Mutations in a helical minibinder against a Pyrobaculum ASCH domain-containing protein

The binder covered a patch of strands and an adjoining loop on its target, an ASCH domain-containing protein from Pyrobaculum. This surface mixed hydrophobic side chains with small hydroxyl-bearing residues and charged groups, most of them basic. All structures and binding outcomes described here were computed rather than measured.

Target sequence: MGRYVELGPYLRFKRKYLEGILDGKKRVTVRYGIVRPRFSLVYIVCCDHIYGEAIITKVYYTRLEKVGQDVIEAEGFGSREELVSELKEIYGEVRDGDTVSVIFFSLVRKYDKPVPLARLGEGV

Starting binder, 66 residues: SEQEMKEAIRQILYMLLEIVQETRESLLEAIEARGEGEEAERETEAVEEVAEKSMKAIAEMLKGLN

Predicted complex (target, then binder):
């Protein structure tokens, strides 16, 4: 089975993916579970900073074993095994029958200087 | 100034994006309220396709402001 989360307003990535996202080359991400964006407009977040803005253009849900090769390659992986390994690193136990979210996005704004995120949500 | 005009257009496009998303959600709720089956699935797919095309168009317009 999987997890359920609502996404927003931040779409977080590891640093290794940031260049491809900001170049507009990486336009899809696979997330474990049912991930439902609250808004179409999201902030691209890495490393406690916001780097830009993207629009989520499509989301669909499928079993991990049914993720298409075109999506795997668009994610930047050479094989399903690489995708699964990345998901296990982030989420722990994942199984072929578990639900994943395939999220398509289009970068619409790249910031000249990244904006610090760390103080958001911290308060009194 | 040119930067002020670009920002105003950007805010209009953000509002348009919100309208698309709200319209999508309303249509999907109406489809669900009428029942399930092959017709509801076809209608859902049609709504999703229009929404996706609209969001892609808005994204292209936003990119043109950069």
């Amino acid at each position: 089975m999987g997890r359920y989360v609502e996404l927003g307003p931040y779409l977080r990535f590891k640093r290794k993916y940031l260049e491809g996202i900001l170049d507009g080359k990486k336009r899809v991400t696979v997330r474990y579970g049912i991930v439902r964006p609250r808004f179409s407009l999201v902030y691209i977040v890495c490393c406690d900073h916001i780097y830009g803005e993207a629009i989520i253009t499509k989301v669909y849900y499928t079993r991990l074993e049914k993720v298409g090769q075109d999506v795997i390659e668009a994610e930047g992986f050479g094989s399903r095994e690489e995708l699964v390994s990345e998901l296990k690193e982030i989420y722990g136990e994942v199984r072929d029958g578990d639900t994943v979210s395939v999220i398509f996005f289009s970068l619409v704004r790249k910031y000249d200087k990244p904006v610090p995120l760390a103080r958001l949500g911290e308060g009194v | 100034s040119e930067q002020e005009m670009k920002e105003a257009i950007r805010q209009i496009l953000y509002m348009l994006l919100e309208i698309v998303q709200e319209t999508r959600e309303s249509l999907l709720e109406a489809i669900e309220a009428r029942g399930e089956g092959e017709e509801a699935e076809r209608e859902t797919e049609a709504v999703e396709e229009v929404a996706e095309k609209s969001m892609k168009a808005i994204a292209e317009m936003l990119k043109g402001l950069n």

On the binder's first helix, Y14 lay against target L41 and hydrogen-bonded to target E53, L17 rested on target S40 and I55, and Q21 hydrogen-bonded to that serine. Binder R10 sat against target R109 despite their like charges. On the second helix, E52 met target K58, M55 and K56 met target T57, and L62 covered target I55 and V108. Binder K63 hydrogen-bonded to target S106, and the terminal N66 to the backbone of target V108. Each round made one mutation in the parent, the best binder up to that point.

Round 1 made E52→Q on the second helix, and predicted affinity fell. Glutamine lay against target K58 as glutamate had, while binder L62 lost touch with target I55. The amide has a similar shape but no charge, which suggested that attraction to the lysine had been useful.

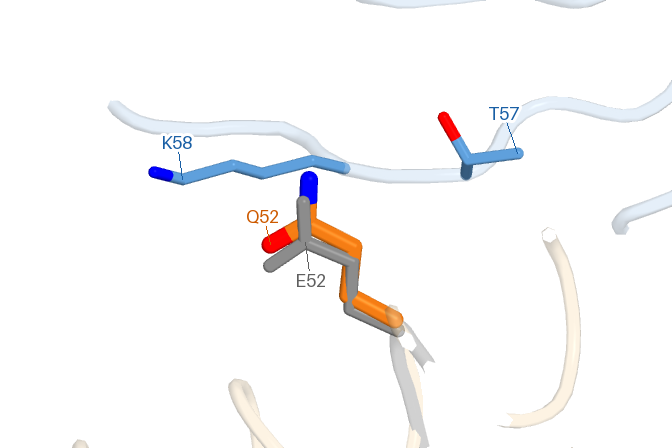
E52→Q beside target T57 and K58, with the old side chain in gray, the new one in orange and target residues in blue. These views use one predicted model apiece and draw its polar contacts as dashes; a bond that most other predictions lack is treated as absent in the text.

In round 2, I58→V left predicted affinity about where it was. This second-helix isoleucine only grazed target I55, and valine, one carbon smaller, held no steady contact. There was apparently little to lose, and the starting design remained the parent.

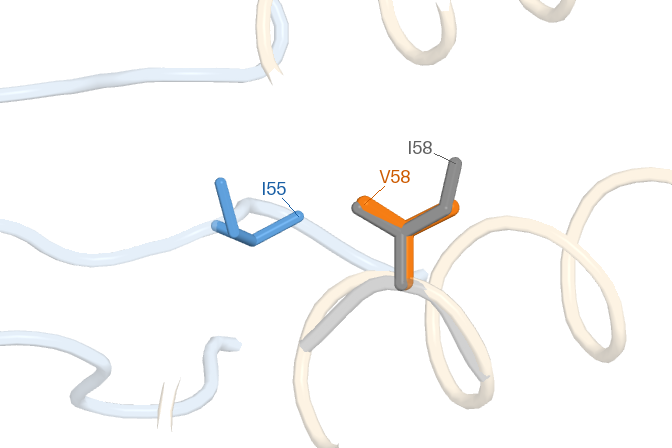
I58→V near target I55.

Q21→L, in round 3, was predicted to weaken binding. The glutamine's hydrogen bond to target S40 gave way to nonpolar contact with target F39. A leucine side chain cannot hydrogen-bond, and touching the aromatic ring seemingly did not repay that loss at the target's loop.

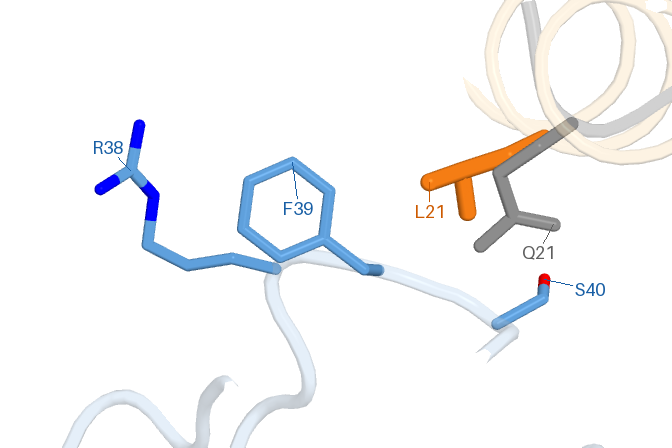
Q21→L beside target R38, F39 and S40.

Round 4 tried E52→H, which was inferior by the score. Histidine reached target T57 as well as K58, so it touched more of the strand than glutamate had. Like glutamine, however, it lacks a negative charge, and both results pointed to a preference for an acid beside the target lysine.

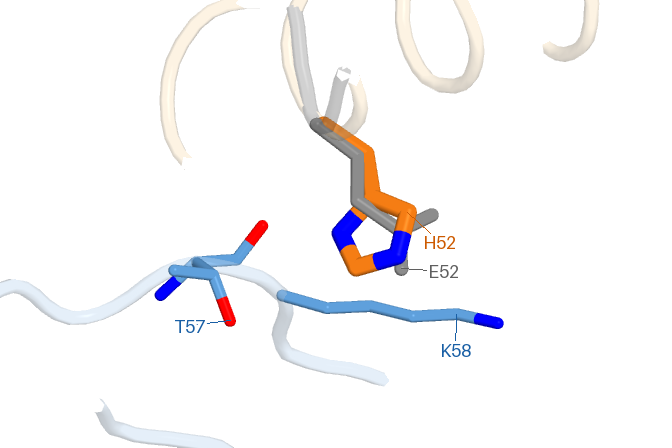
E52→H with target T57 and K58.

With L62→V in round 5, predicted affinity rose. Near the end of the second helix, leucine had touched target I55 and V108, whereas valine touched only V108. The contacts alone did not explain the gain, though a shorter hydrophobic side chain may have let the helix sit more comfortably on the strands. This variant became the parent.

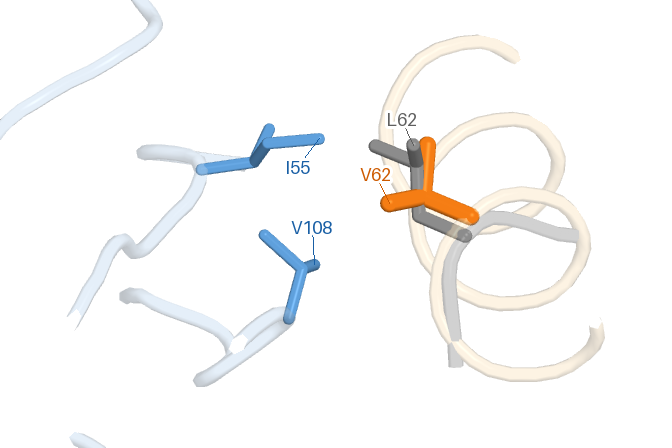
L62→V next to target I55 and V108.

Round 6 introduced A59→R, and the predicted effect was strongly negative. The second-helix alanine had rested on target I55. With arginine the binder adopted a different pose, in which the new residue hydrogen-bonded to the backbone of target E89 and I90 and lay against target Y91 and G92. A long, charged side chain probably could not fit over the hydrophobic isoleucine.

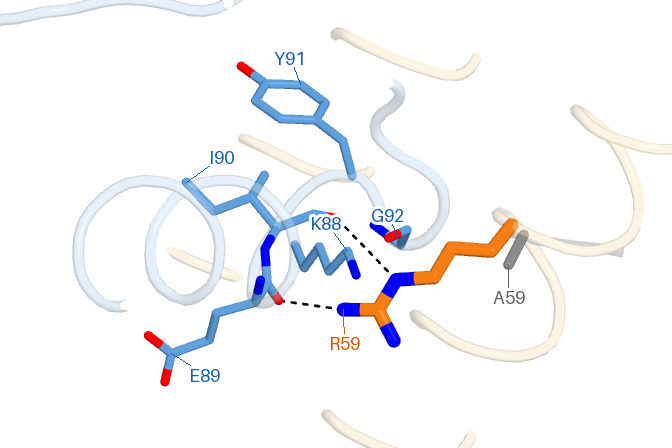
A59→R with target K88 through G92, the parent laid onto the variant's pose.

Round 7 tested L17→D, and predicted affinity fell sharply. The parent's leucine nestled against target S40, L41 and I55. Aspartate hydrogen-bonded to the serine and still touched target I55 but lost L41, while binder K63 picked up target L107. The likely cost was stripping water from a carboxylate in a largely hydrophobic spot.

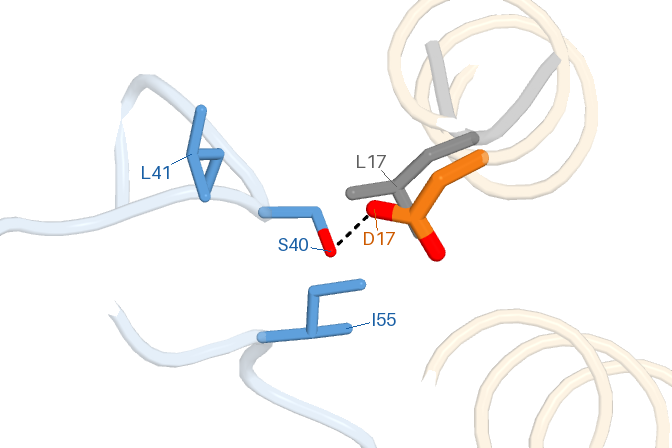
L17→D among target S40, L41 and I55.

The round 8 variant, A59→M, was inferior to the parent by the score. Methionine extended beyond target I55 to T57 and V108, and other contacts shifted. Binder Y14 gained target I55 and binder E18 gained target S40, but binder L17 lost target S40 and L41, and binder E52 lost target K58. Together with the arginine result, this suggested that position 59 had little room even for an uncharged side chain.

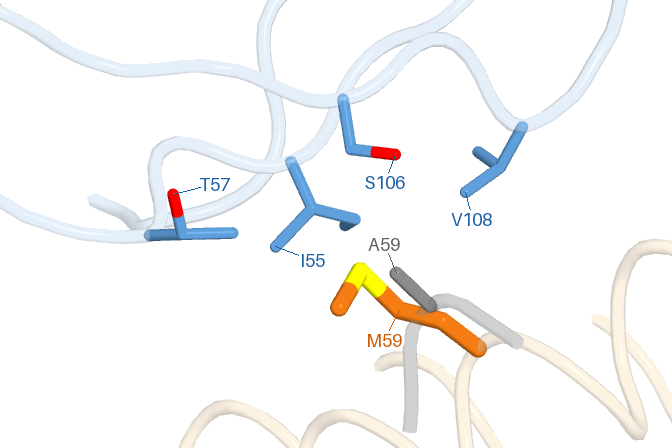
A59→M with target I55, T57, S106 and V108.

Round 9 repeated I58→V, now in the parent carrying V62, and the predicted effect was neutral. Both side chains merely brushed target I55, and binder L17 lost its contact with target L41 at no evident cost. Position 58 again looked peripheral, and isoleucine was retained.

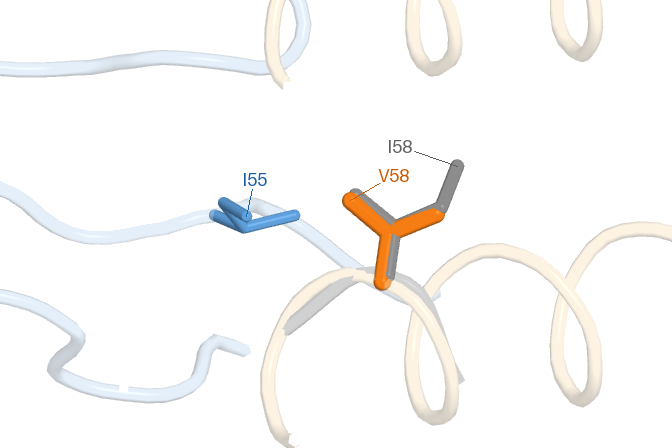
I58→V alongside target I55.

In round 10, M55→K was predicted to strengthen binding. In the parent, this second-helix methionine leaned on target T57. Lysine preserved that contact and also lay against target S40, forming a hydrogen bond with it. Its hydrocarbon stem could plausibly stand in for methionine while its amino group suited the polar serine. K55 was carried forward with V62.

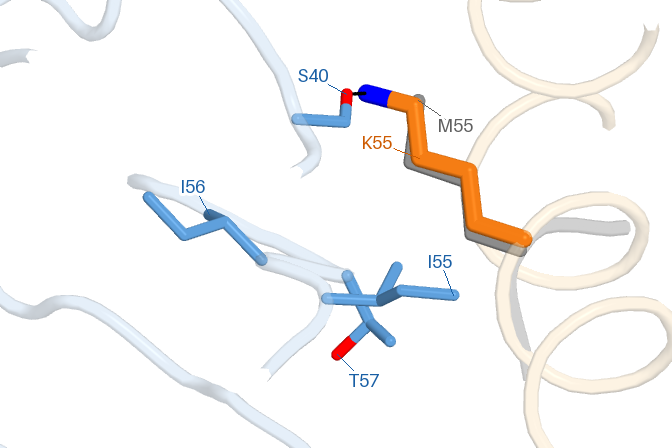
M55→K with target S40, I55, I56 and T57.

Round 11 made V62→I, which was far inferior by the score. Isoleucine touched target V108 just as valine had, and elsewhere binder R10 came away from target R109. These changes did not account for so large a drop. Both isoleucine and leucine are one carbon larger than valine, so a tight limit on size was a reasonable inference.

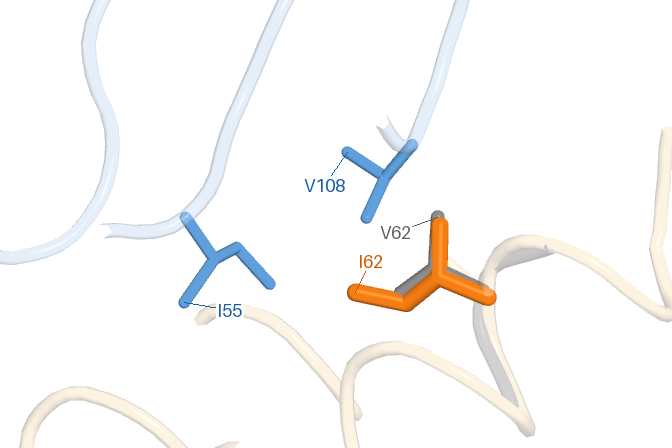
V62→I near target I55 and V108.

M15→I, in round 12, made no appreciable difference to predicted affinity. Neither side chain at this first-helix position had a lasting contact with the target, so the hydrophobic swap presumably left the interface alone. The parent kept methionine.

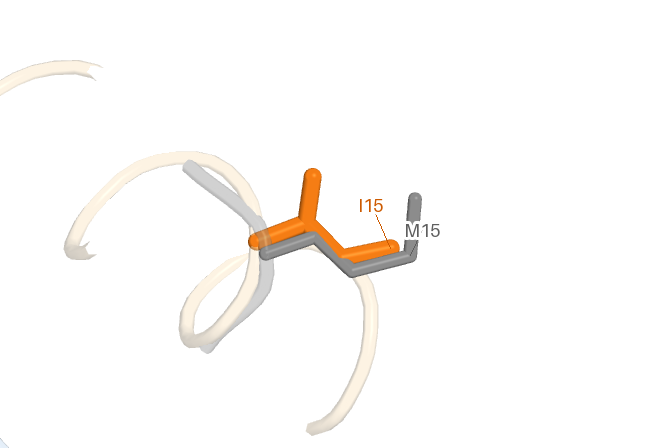
M15→I, with no target residue close enough to be drawn.

Round 13 reversed a charge on the second helix with E45→R, and the variant was about level with the parent by the score. Neither glutamate nor arginine engaged the target steadily. Charge seemed to matter less here than at binder position 52, which had a lysine partner, and the mutation was not kept.

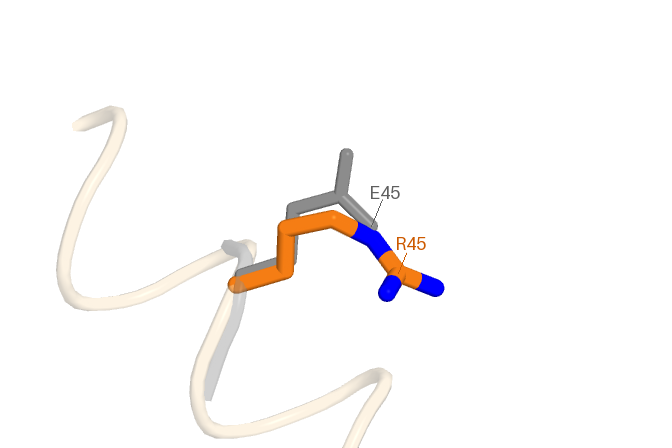
E45→R, with no target residue near enough to show.

In round 14, the predicted effect of Q21→H was positive. Histidine retained glutamine's hydrogen bond to target S40, bonded to the backbone of target R38 and S40, and lay against target F39 and S40. A turn further along the helix, binder E25 gained a salt bridge with target R36. The imidazole ring appeared to combine the polar bonding of glutamine with the surface contact that leucine had offered. H21 joined K55 and V62 in the parent.

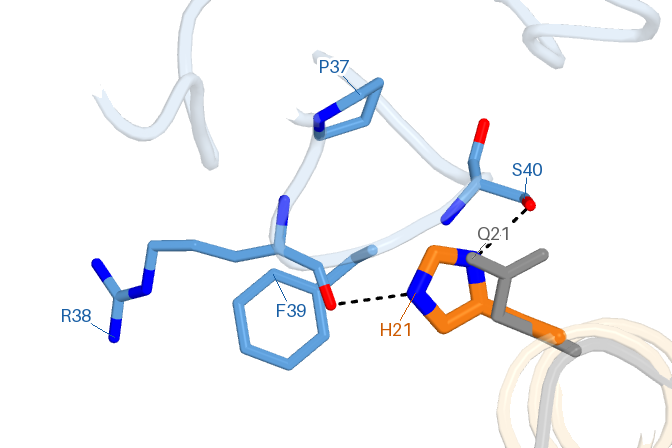
Q21→H beside target P37, R38, F39 and S40.

Y14→K, in round 15, was predicted to weaken binding greatly. Tyrosine had rested on target L41 and hydrogen-bonded to target E53. Although lysine could in principle pair with that glutamate, the variant could not be placed reliably on the target, leaving no new contacts to interpret. The pairing of a broad ring with a hydroxyl probably helped anchor the first helix.

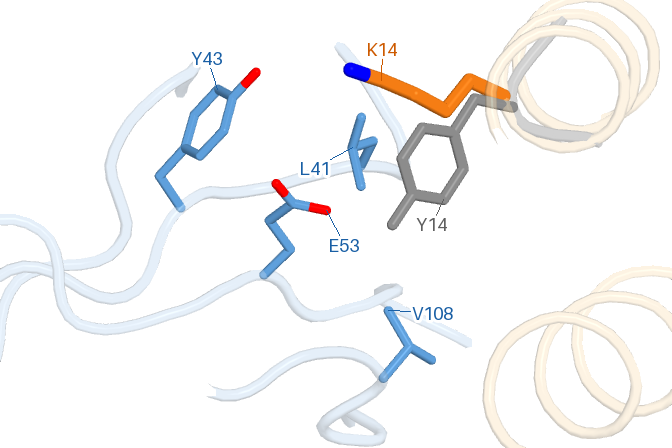
Y14→K with target L41, Y43, E53 and V108, the variant laid onto the parent's pose.

Round 16 tried E18→G, and predicted affinity held roughly steady. This first-helix glutamate had touched target F39 and hydrogen-bonded to the backbone of target S40 and L41, while glycine made no persistent contact. Those bonds may have been worth little more than the bonds to water that they replaced. The parent was unchanged.

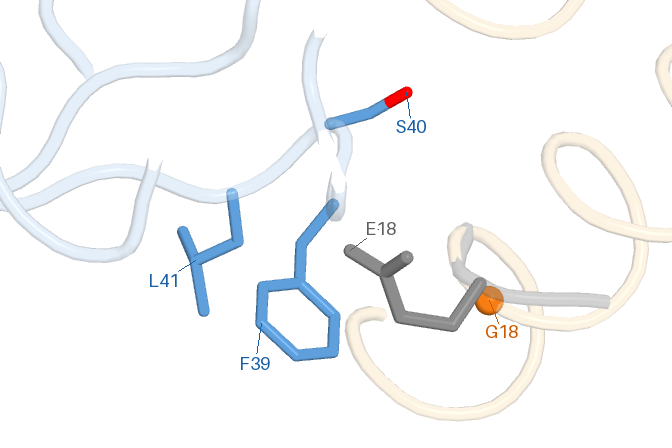
E18→G near target F39, S40 and L41.

For E18→A in round 17, the predicted effect was negligible. Alanine likewise gave up the glutamate's contacts with target F39, S40 and L41. Since alanine favors helices much more than glycine does, the similar outcomes suggested that neither helix propensity nor those contacts were decisive here. E18 stayed.

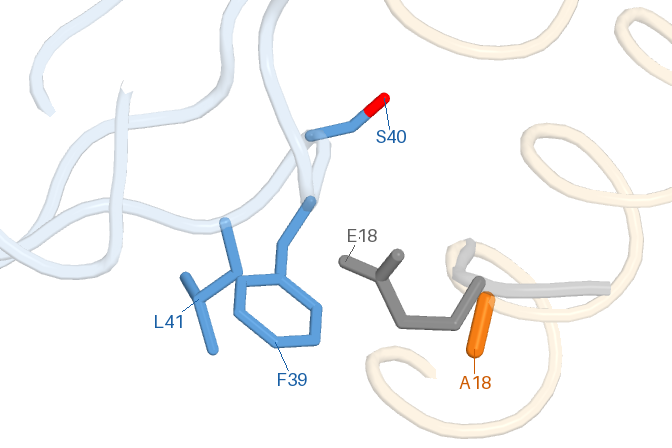
E18→A with target F39, S40 and L41.

The best design overall came from round 14 and carried Q21→H, M55→K and L62→V. It was far superior to the start by the score, and its interface was predicted with confidence.

Final binder: SEQEMKEAIRQILYMLLEIVHETRESLLEAIEARGEGEEAERETEAVEEVAEKSKKAIAEMVKGLN

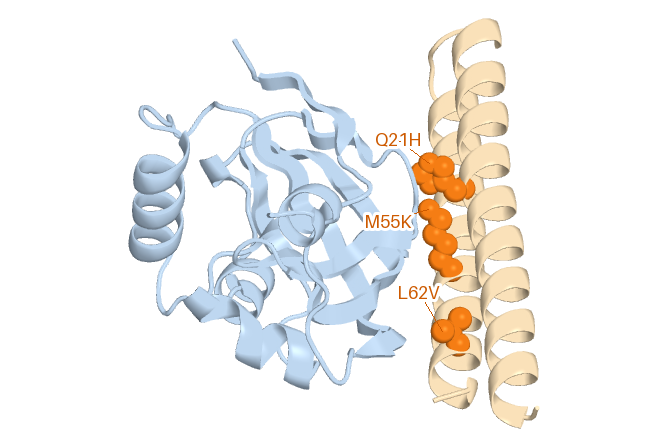
The whole final complex, with the target in pale blue, the binder in pale orange and side chains that differ from the start as orange spheres.

Against this target, the predictions favored a closely fitted hydrophobic center bordered by polar contacts. On the binder's first helix, that meant tyrosine at 14 for target L41 and E53, a nonpolar leucine at 17 over target L41 and I55, and histidine at 21 to both cover and hydrogen-bond to the target loop from R38 to S40. On the second helix, it meant an acid at 52 beside target K58, lysine at 55 reaching target S40, a small alanine at 59 over target I55, and a compact valine at 62 against target V108.

Binder positions 15, 18, 45 and 58 tolerated the substitutions tried. The predictions argued against replacing the aromatic ring at 14 with lysine, putting an acid at 17, giving up hydrogen bonding at 21, removing the negative charge at 52, or adding bulk at 59 or 62.